# Antibody replacements against a cupin domain

The target, (S)-ureidoglycine aminohydrolase cupin domain-containing protein: MSDFITVLRDTCPVPVLDATKWKRIDGDPHTVNLNAYASADGSKLMGTWICTPGKWEVNYERWEFCHFLDGYCIITPEGEQPVHLRAGDVFVIEPGLRGTWEVVETVRKYFVFA

The starting antibody Fv: VH: QVQLQESGPGLVKPSETLSLTCTVSGFFSELGSSHWVRQAPGKGLEWLGVILVFDETYYNTPFTSRLTISVDTSKNQFSLKLSSVTAADTAVYYCARIEVNLETHWGQGTLVTVSS VL: EIVLTQSPDFQSVTPKEKVTITCRASQSVGNNLHWYQQKPDQSPKLLIKHASTLASGIPSRFSGSGSGTDFTLTINSLEAEDAATYYCQQLFSVPVTFGQGTKLEIK

This is the structural model for those sequences.
């Protein structure tokens, strides 16, 4: 066990309720986090996020890196065209995004909030 | 009401494969986790492994080479196979499901004896 | 691997007394520490989830406290039916681990 290196191979074996403050606006989507890491001061978070189909109203206060492993979603920033995201996509969400996340097929992604 | 029931042979010969099935009656949530836990006679609880959505599996270190956990969602069942058993694998085997809100459901347990 | 060490291993207690069982984790598990009761020849039963939240159907004489590495299960007024073995469990990381157990008997 290193004081400097944390390896996420030794992951949480049970879904951890996602404390996201996003509002469900269609369907009955559910979210969990796996393989979670948080820095000591909580300023950096990373892990694996899983979400079942449905639609959320979202408001990003933090920067997020995403690497989609499975699934399909549509993120629509307020006043902009929808962005379609699928397994294999790597993307960043800047703080200040308001809009919707629609999960079409159950999504699994690696994420980093910083 | 969610109920779990273990089934499988109660006697297994050394070097063979122990095979158990957990049948879930009632709601089988997609995000719930499916666990196997065992308890040797007079001993404490020992976690064996879990299967999650997308067939993600995690096994306790001593069992990584011998243990397979699988799920059949069409039958609301999940299963355990433990190969190359010895007398040390004699135990009561429990299946359990843990929901995202941590509500838990355990089977009643089934004794598996490894003996010639 | 996160080792959970319970104290005591065994306690003989009189009905109506307050009972305290501790669980110490070898590293922080946040609040991802849970308590189970197991009576002879029965499956484990969840008592406390997330260190301090009473599970569905559990009497209010049971309570839990703590975070990080040090946790306590309390039975405020012991009843005869509480004779059992108690386990703490962490769900913070694989492998999932249990404490070694604390057996309570009634005098």
């Amino acid at each position: 066990m290193s004081d400097f290196i944390t390896v996420l191979r030794d992951t949480c074996p049970v879904p951890v309720l996602d404390a996201t403050k996003w509002k469900r606006i269609d369907g009955d989507p559910h979210t969990v986090n796996l393989n979670a890491y948080a820095s000591a001061d909580g300023s950096k978070l990373m892990g694996t996020w899983i979400c079942t189909p449905g639609k959320w109203e979202v408001n990003y206060e933090r920067w997020e890196f995403c690497h989609f492993l499975d699934g399909y979603c549509i993120i629509t920033p307020e006043g902009e065209q929808p962005v379609h995201l699928r397994a294999g996509d790597v993307f960043v969400i800047e703080p200040g995004l308001r809009g919707t996340w629609e999960v079409v097929e159950t999504v699994r992604k690696y994420f980093v909030f910083a | 009401q969610v109920q779990l029931q273990e089934s499988g042979p109660g006697l297994v010969k050394p070097s063979e494969t122990l095979s158990l099935t957990c049948t879930v009656s009632g709601f089988f949530s997609e995000l719930g986790s499916s666990h196997w836990v065992r308890q040797a006679p007079g001993k404490g609880l020992e976690w064996l492994g879990v299967i999650l959505v997308f067939d993600e599996t995690y096994y306790n270190t001593p069992f990584t080479s011998r243990l397979t956990i699988s799920v059949d969602t069409s039958k609301n069942q999940f299963s355990l196979k433990l190969s190359s058993v010895t007398a040390a694998d004699t135990a009561v085997y429990y299946c359990a499901r843990i929901e995202v809100n941590l509500e838990t459901h355990w089977g009643q347990g089934t004794l598996v004896t490894v003996s010639s | 691997e996160i080792v959970l060490t319970q104290s005591p291993d065994f306690q003989s207690v009189t009905p109506k007394e307050k009972v305290t069982i501790t669980c110490r984790a070898s590293q922080s598990v946040g609040n991802n520490l849970h308590w189970y009761q197991q009576k002879p020849d029965q499956s484990p039963k969840l008592l406390i989830k997330h260190a301090s939240t009473l599970a569905s159907g559990i009497p209010s004489r049971f309570s839990g406290s703590g975070s990080g590495t040090d946790f306590t299960l309390t039975i405020n007024s012991l009843e005869a039916e509480d004779a059992a073995t108690y386990y703490c469990q962490q769900l913070f990381s694989v492998p999932v681990t249990f404490g070694q157990g604390t057996k309570l008997e009634i005098k």

The site combines a proline-rich loop, T11 to L17, with helical R9 and D10, strand residues V32, L34, I50 and R108, and loop residues M1, H30, T52 and T106.

Binder residues are marked HC (heavy chain) or LC (light chain), and unmarked residues are the target's. Numbering is sequential along each chain. All structures and binding changes are computed rather than measured. Each mutant is built on and compared with the reference, the best design so far. Initially this is the starting Fv, whose placement on the target is uncertain.

## HC L31H

Does HC L31H favour binding or disfavour it?

Prediction: Disfavours it. A more polar ring replaces leucine in CDR-H1. Neither design docks convincingly, so contacts cannot explain the difference.

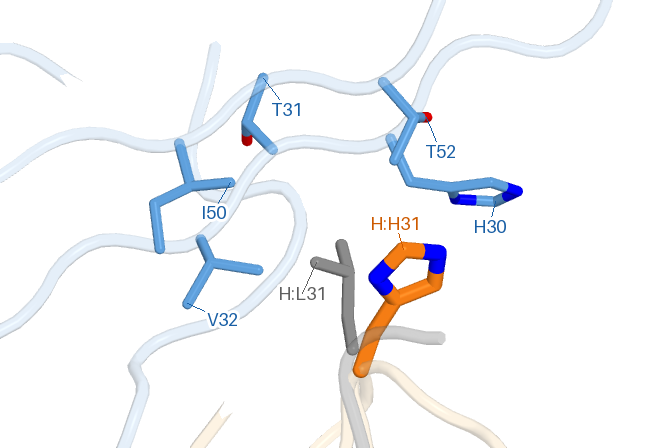
HC L31H with the old side chain gray, the new one orange, and target residues including H30, V32 and T52 blue. Each close-up shows one of several predicted models, with close polar atoms joined by dashes; only those that persist from model to model count as bonds in the text.

## LC S93R

Is LC S93R a gain or a loss for binding?

Prediction: Seemingly a gain. The Fv now adopts a credible pose, with LC R93 in CDR-L3 resting against D10. Arginine's reach and positive charge plausibly suit this acidic neighbour. This mutant becomes the reference.

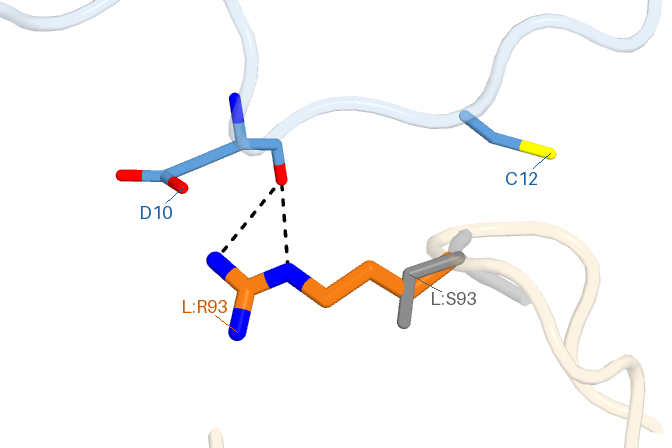
LC S93R beside D10 and C12, with the old binder overlaid on the new pose.

## HC E56D, HC V100E and LC F92L

Suppose HC E56D, HC V100E and LC F92L are introduced. What happens to binding?

Prediction: It probably weakens. In the reference, HC E56 forms a salt bridge with R108, HC V100 lies against P15 and V32, and LC F92 shares a backbone hydrogen bond with C12. The mutant's placement is uncertain. A charge beside nonpolar P15 and V32 may be costly, but no replacement is isolated.

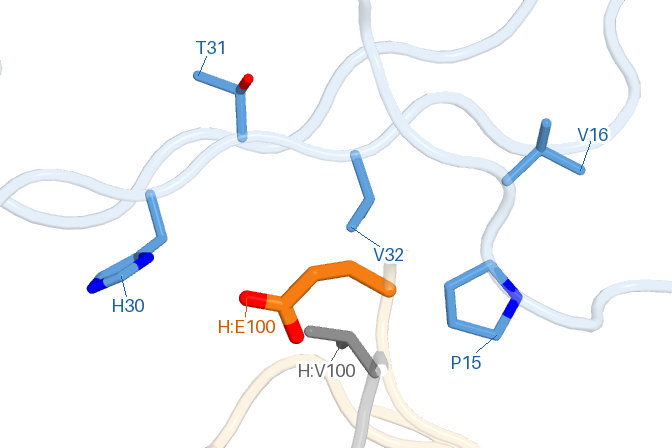
HC V100E near P15, V16 and V32.

## HC L102Y

In the model, does HC L102Y tighten or loosen the complex?

Prediction: It loosens the complex. HC L102 in CDR-H3 has no consistent target contact, and the tyrosine mutant lacks a reliable pose. Contacts leave this result unexplained.

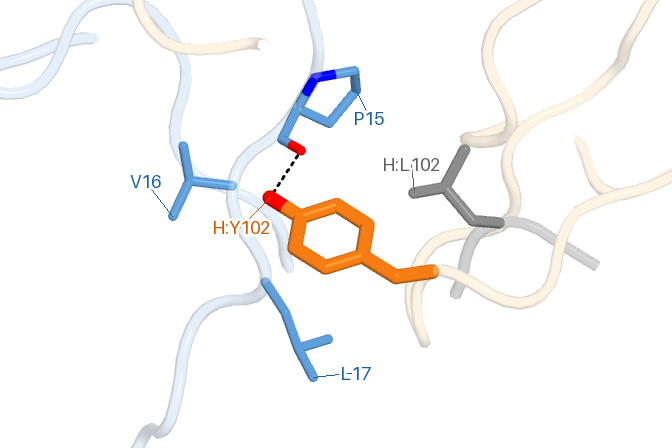
HC L102Y near P15, V16 and L17.

## HC E99Y

Evaluate HC E99Y: better binder, worse binder, or equivalent?

Prediction: Worse binder. HC E99 only grazes P15, and the mutant has no dependable placement. The bulky ring might disturb CDR-H3, though so faint a contact offers little evidence.

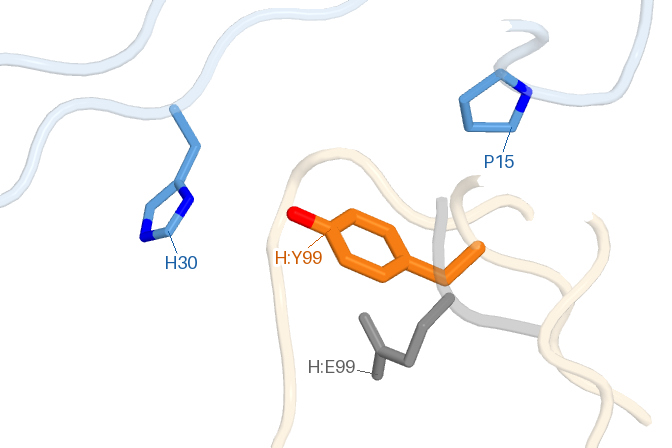
HC E99Y near P15 and H30.

## HC L31N

Does HC L31N reduce affinity for the target?

Prediction: Yes, it reduces it sharply. HC L31 nestles against V32 and T52, whereas the asparagine mutant cannot be placed reliably. Together with the histidine result, this suggests the position prefers a nonpolar side chain.

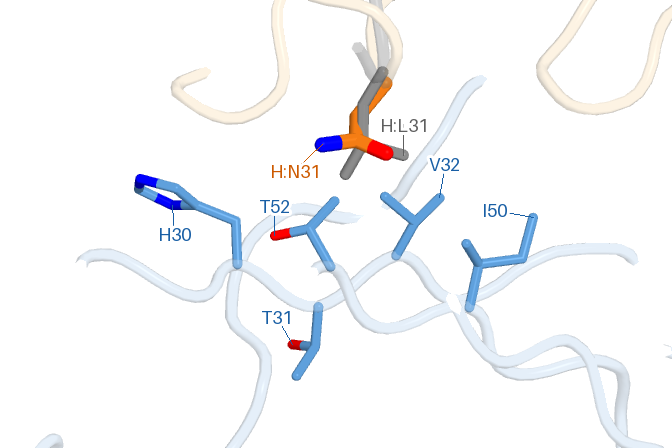
HC L31N near V32, I50 and T52.

## HC Y58E

Does HC Y58E favour binding or disfavour it?

Prediction: Disfavours it. HC Y58 in CDR-H2 leans on P13, and with glutamate the pose becomes uncertain. Aromatic rings pair well with proline, and glutamate probably gives up that packing without compensation.

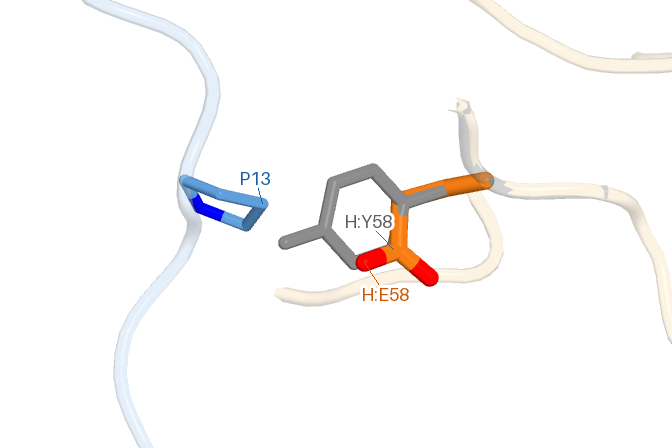
HC Y58E beside P13, with the mutant overlaid on the reference pose.

## HC F54H and LC F92Y

Is HC F54H with LC F92Y a gain or a loss for binding?

Prediction: Seemingly a loss. HC F54 in CDR-H2 lies against D70, T106 and R108, while LC F92 bonds to C12 backbone to backbone. Both rings become more polar, and no convincing pose remains. Either replacement could be responsible.

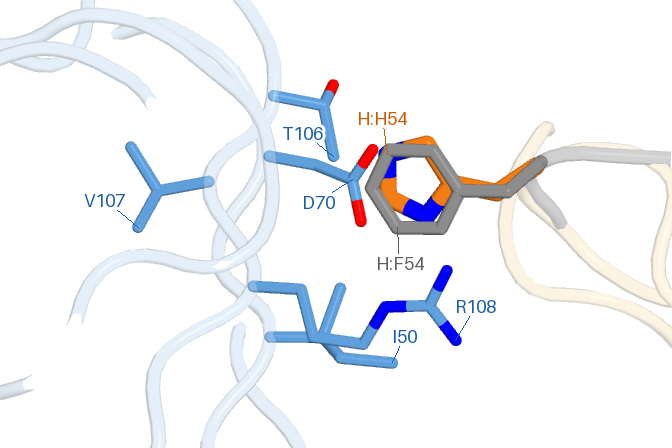
HC F54H near D70, T106 and R108, overlaid on the reference pose.

## HC F54R

Suppose HC F54R is introduced. What happens to binding?

Prediction: It probably weakens greatly. The ring that meets D70, T106 and R108 is gone, and docking becomes unreliable. Lost aromatic packing and repulsion from R108 may outweigh any attraction to D70.

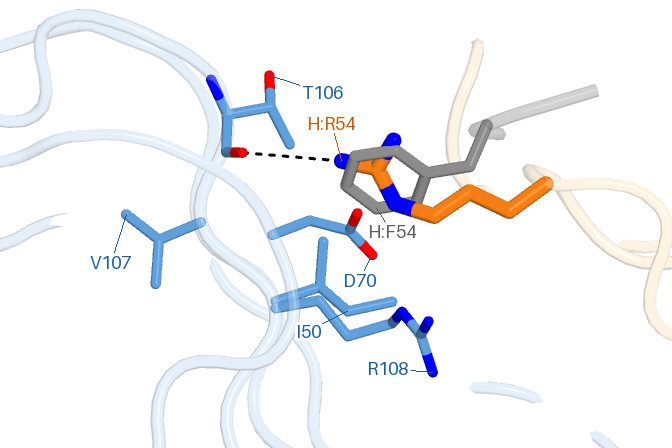
HC F54R near D70, T106 and R108.

## HC L102K, LC L91I and LC F92Y

Do HC L102K, LC L91I and LC F92Y tighten or loosen the modelled complex?

Prediction: They loosen it severely. In the reference, HC L102 has no lasting contact, LC L91 brushes C12, and LC F92 bonds to the C12 backbone. The mutant has no trustworthy pose. Altering adjacent CDR-L3 residues could displace that bond, but the new lysine may also matter.

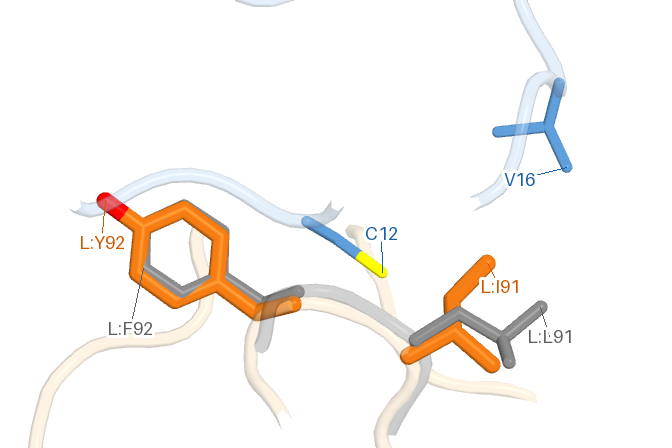
LC F92Y and LC L91I near C12 and V16, overlaid on the reference pose.

## HC V53L

Evaluate HC V53L: better binder, worse binder, or equivalent?

Prediction: Better binder. Valine in CDR-H2 skims I50, and leucine skims both I50 and T106. Elsewhere, HC L31 gains packing against I50 and HC I98 against V14, so the benefit may come from how the whole Fv settles. The replacement is kept.

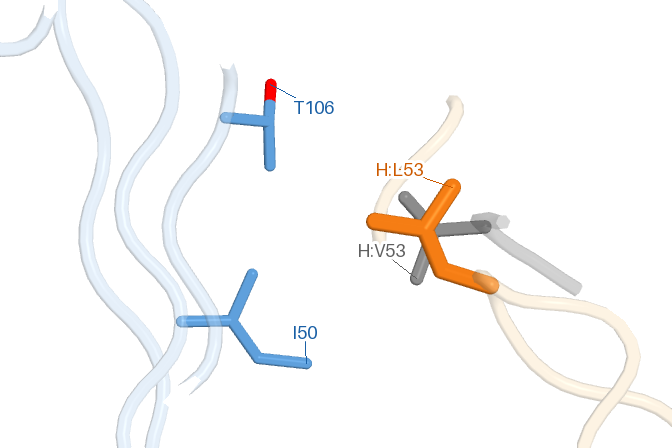
HC V53L beside I50 and T106.

## HC V100T, HC L102F and LC F92L

Do HC V100T, HC L102F and LC F92L reduce affinity?

Prediction: Yes, they reduce it. HC T100 retains valine's contacts with P15, L17 and V32 and its backbone bond to L17, but loses V16. HC F102 gives up light contact with V14 and V16, while LC L92 preserves the C12 backbone bond. HC L31 also leaves I50, and HC Y58 leaves P13. Thinner nonpolar packing may explain the combined loss.

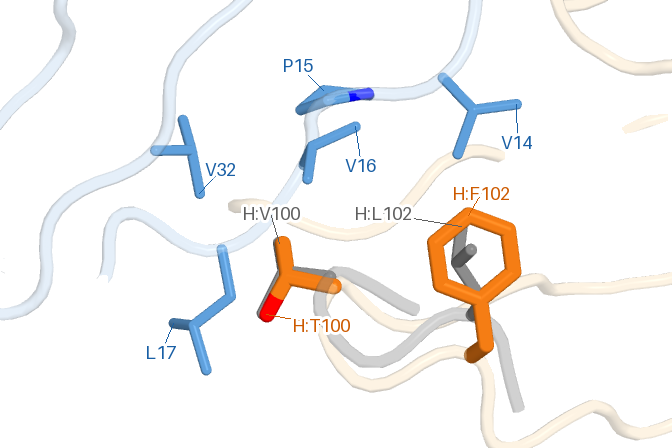
HC V100T and HC L102F near V14 to L17 and V32.

## HC L52Y

Does HC L52Y favour binding or disfavour it?

Prediction: Favours it. Leucine in CDR-H2 meets P15, whereas tyrosine spans P13, L34 and I50. Its broad ring plausibly bridges the nonpolar surfaces of loop and strands.

HC L53 now presses on I50, and HC N101 hydrogen-bonds to the P15 and L17 backbones. In exchange, HC V100 loses its L17 bond, HC I98 leaves V14, and LC R93 leaves M1. This mutant becomes the reference.

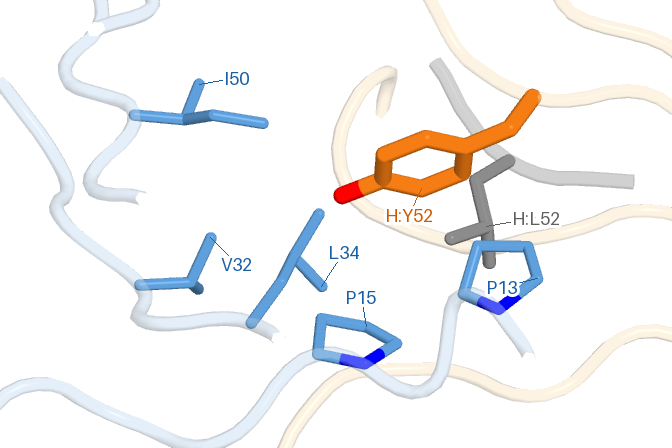
HC L52Y among P13, P15, L34 and I50.

## HC Y58R

Is HC Y58R a gain or a loss for binding?

Prediction: Seemingly a large loss. Arginine trades packing against P13 for a hydrogen bond to the R9 backbone. LC V94 picks up P13, but HC E30 loses T52, and HC Y52 and HC L53 both lose I50. In this background, the new bond apparently fails to repay the lost packing.

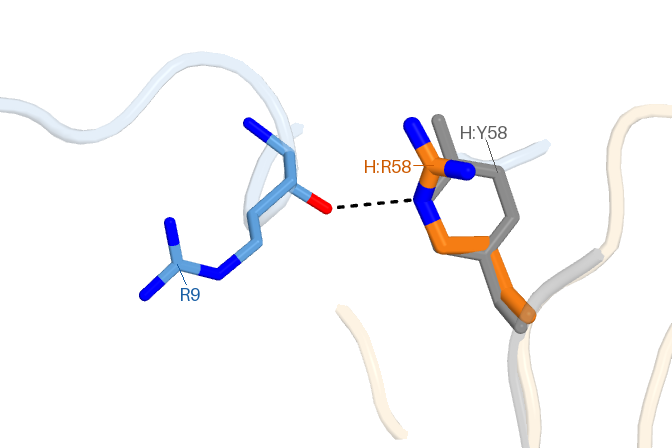
HC Y58R beside R9, with the old binder overlaid on the new pose.

## HC L31N and LC R93D

Suppose HC L31N and LC R93D are introduced. What happens to binding?

Prediction: It probably weakens greatly. HC L31 contacts H30, V32 and T52, while LC R93 rests on D10 and bonds to the V7 and R9 backbones. The mutant's pose is unresolved. Aspartate may repel D10, but HC L31N is already damaging alone, so aspartate's share is unclear.

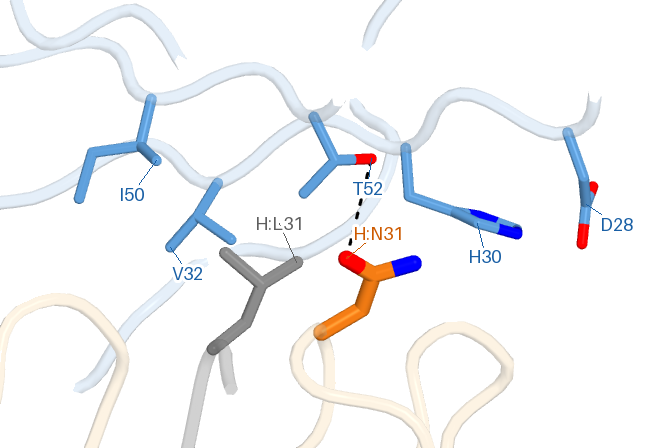
HC L31N near H30, V32 and T52.

## HC Y52D and HC F54L

Do HC Y52D and HC F54L tighten or loosen the modelled complex?

Prediction: They loosen it severely. HC Y52 covers P13, L34 and I50, and HC F54 meets D70, T106 and R108. Without these rings, no reliable pose emerges. Reduced packing and a charge facing nonpolar residues are plausible causes that cannot be separated here.

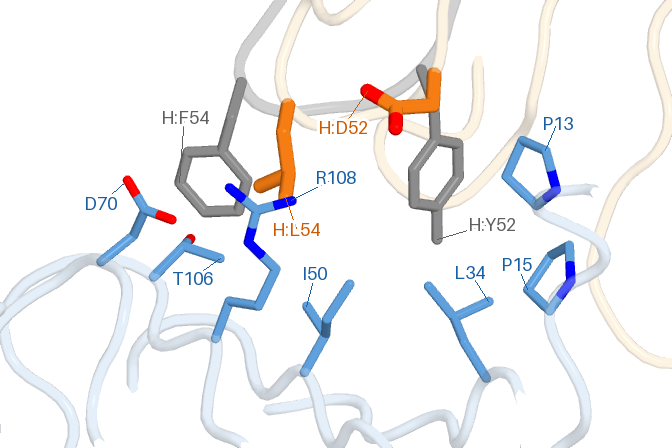
HC Y52D and HC F54L near P13, L34, I50 and R108, overlaid on the reference pose.

## HC E56D, HC Y58R and HC V100T

Evaluate HC E56D, HC Y58R and HC V100T together: better binder, worse binder, or equivalent?

Prediction: Better binder. HC D56 preserves the R108 salt bridge. HC R58 leaves P13 and again bonds to the R9 backbone, but now also lies along R9 and hydrogen-bonds to N35. HC T100 keeps L17 and V32, loses P15, and restores the L17 backbone bond.

HC Y52 gains a bond to the P13 backbone, HC I98 regains V14, and LC R93 regains M1. HC E30 loses T52, and HC Y52 and HC L53 lose I50. Since HC Y58R alone fares badly, the fuller hydrogen bonding of this combination may be what offsets the lost packing. All three replacements are kept.

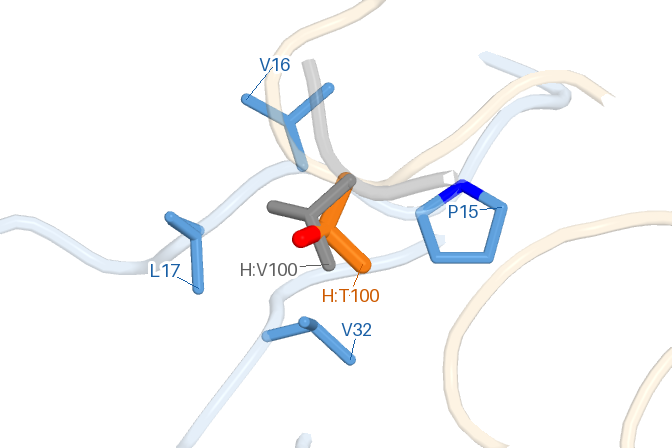
HC V100T near P15, L17 and V32.

## HC L53F and LC V96L

Do HC L53F and LC V96L reduce affinity?

Prediction: No, they raise it. Glancing contacts become real packing, with HC F53 against I50 and LC L96, in CDR-L3, against P13. HC F54 shifts from D70 and T106 to L34 and I50, LC F92 adds packing against C12, and HC L31 loses I50. Larger nonpolar side chains probably fill spare room, though neither earns separate credit. Both are kept.

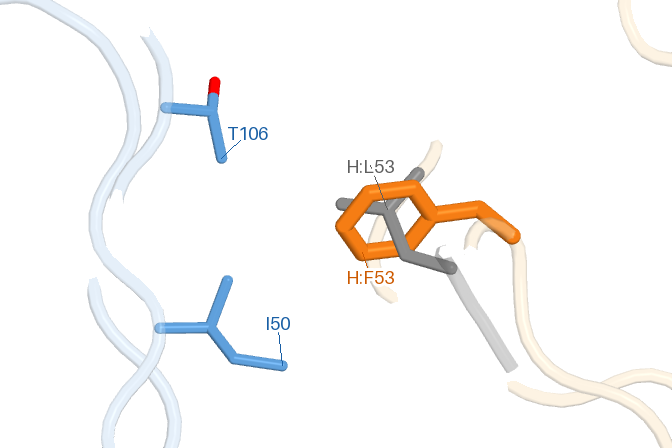
HC L53F beside I50 and T106.

## The resulting design

The best design carries HC L52Y, HC V53F, HC E56D, HC Y58R, HC V100T, LC S93R and LC V96L. It has a well-defined modelled interface and is predicted to bind far better than the start.

Its sequence: VH: QVQLQESGPGLVKPSETLSLTCTVSGFFSELGSSHWVRQAPGKGLEWLGVIYFFDDTRYNTPFTSRLTISVDTSKNQFSLKLSSVTAADTAVYYCARIETNLETHWGQGTLVTVSS VL: EIVLTQSPDFQSVTPKEKVTITCRASQSVGNNLHWYQQKPDQSPKLLIKHASTLASGIPSRFSGSGSGTDFTLTINSLEAEDAATYYCQQLFRVPLTFGQGTKLEIK

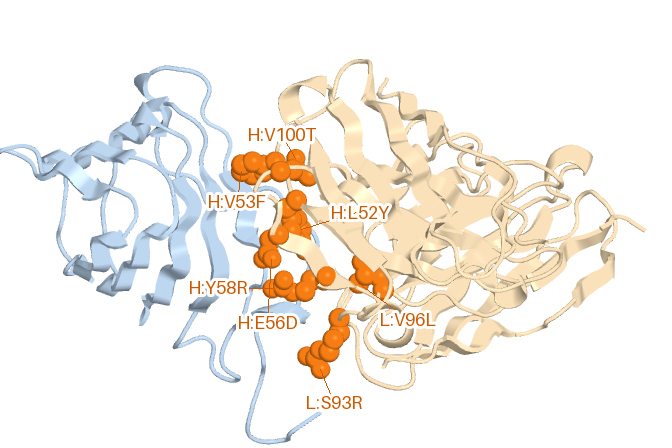
The final complex, with the target pale blue, the binder pale orange, and side chains that differ from the start as orange spheres.

## What this target wants

The predictions favour nonpolar coverage of the proline-rich loop and nearby strands. Aromatic HC Y52, HC F53 and HC F54 together cover P13, P15, L34, I50 and R108. Aliphatic side chains complete the patch: HC L31 on V32, HC I98 and LC L91 on V14, HC L102 on V16, and LC L96 on P13.

They also favour arginine at LC 93 beside D10, and backbone hydrogen bonds from LC F92 to C12, LC V94 to D10, and a small, uncharged HC 100 to L17. Arginine at HC 58 sits near the like charge of R9 and is favoured only alongside HC D56 and HC T100.

The predictions argue against polar residues at HC 31, arginine at HC 54, glutamate at HC 58, and tyrosine at HC 99 or HC 102. Acidic residues at HC 52, HC 100 and LC 93 also look unfavourable, though that evidence comes only from combined replacements.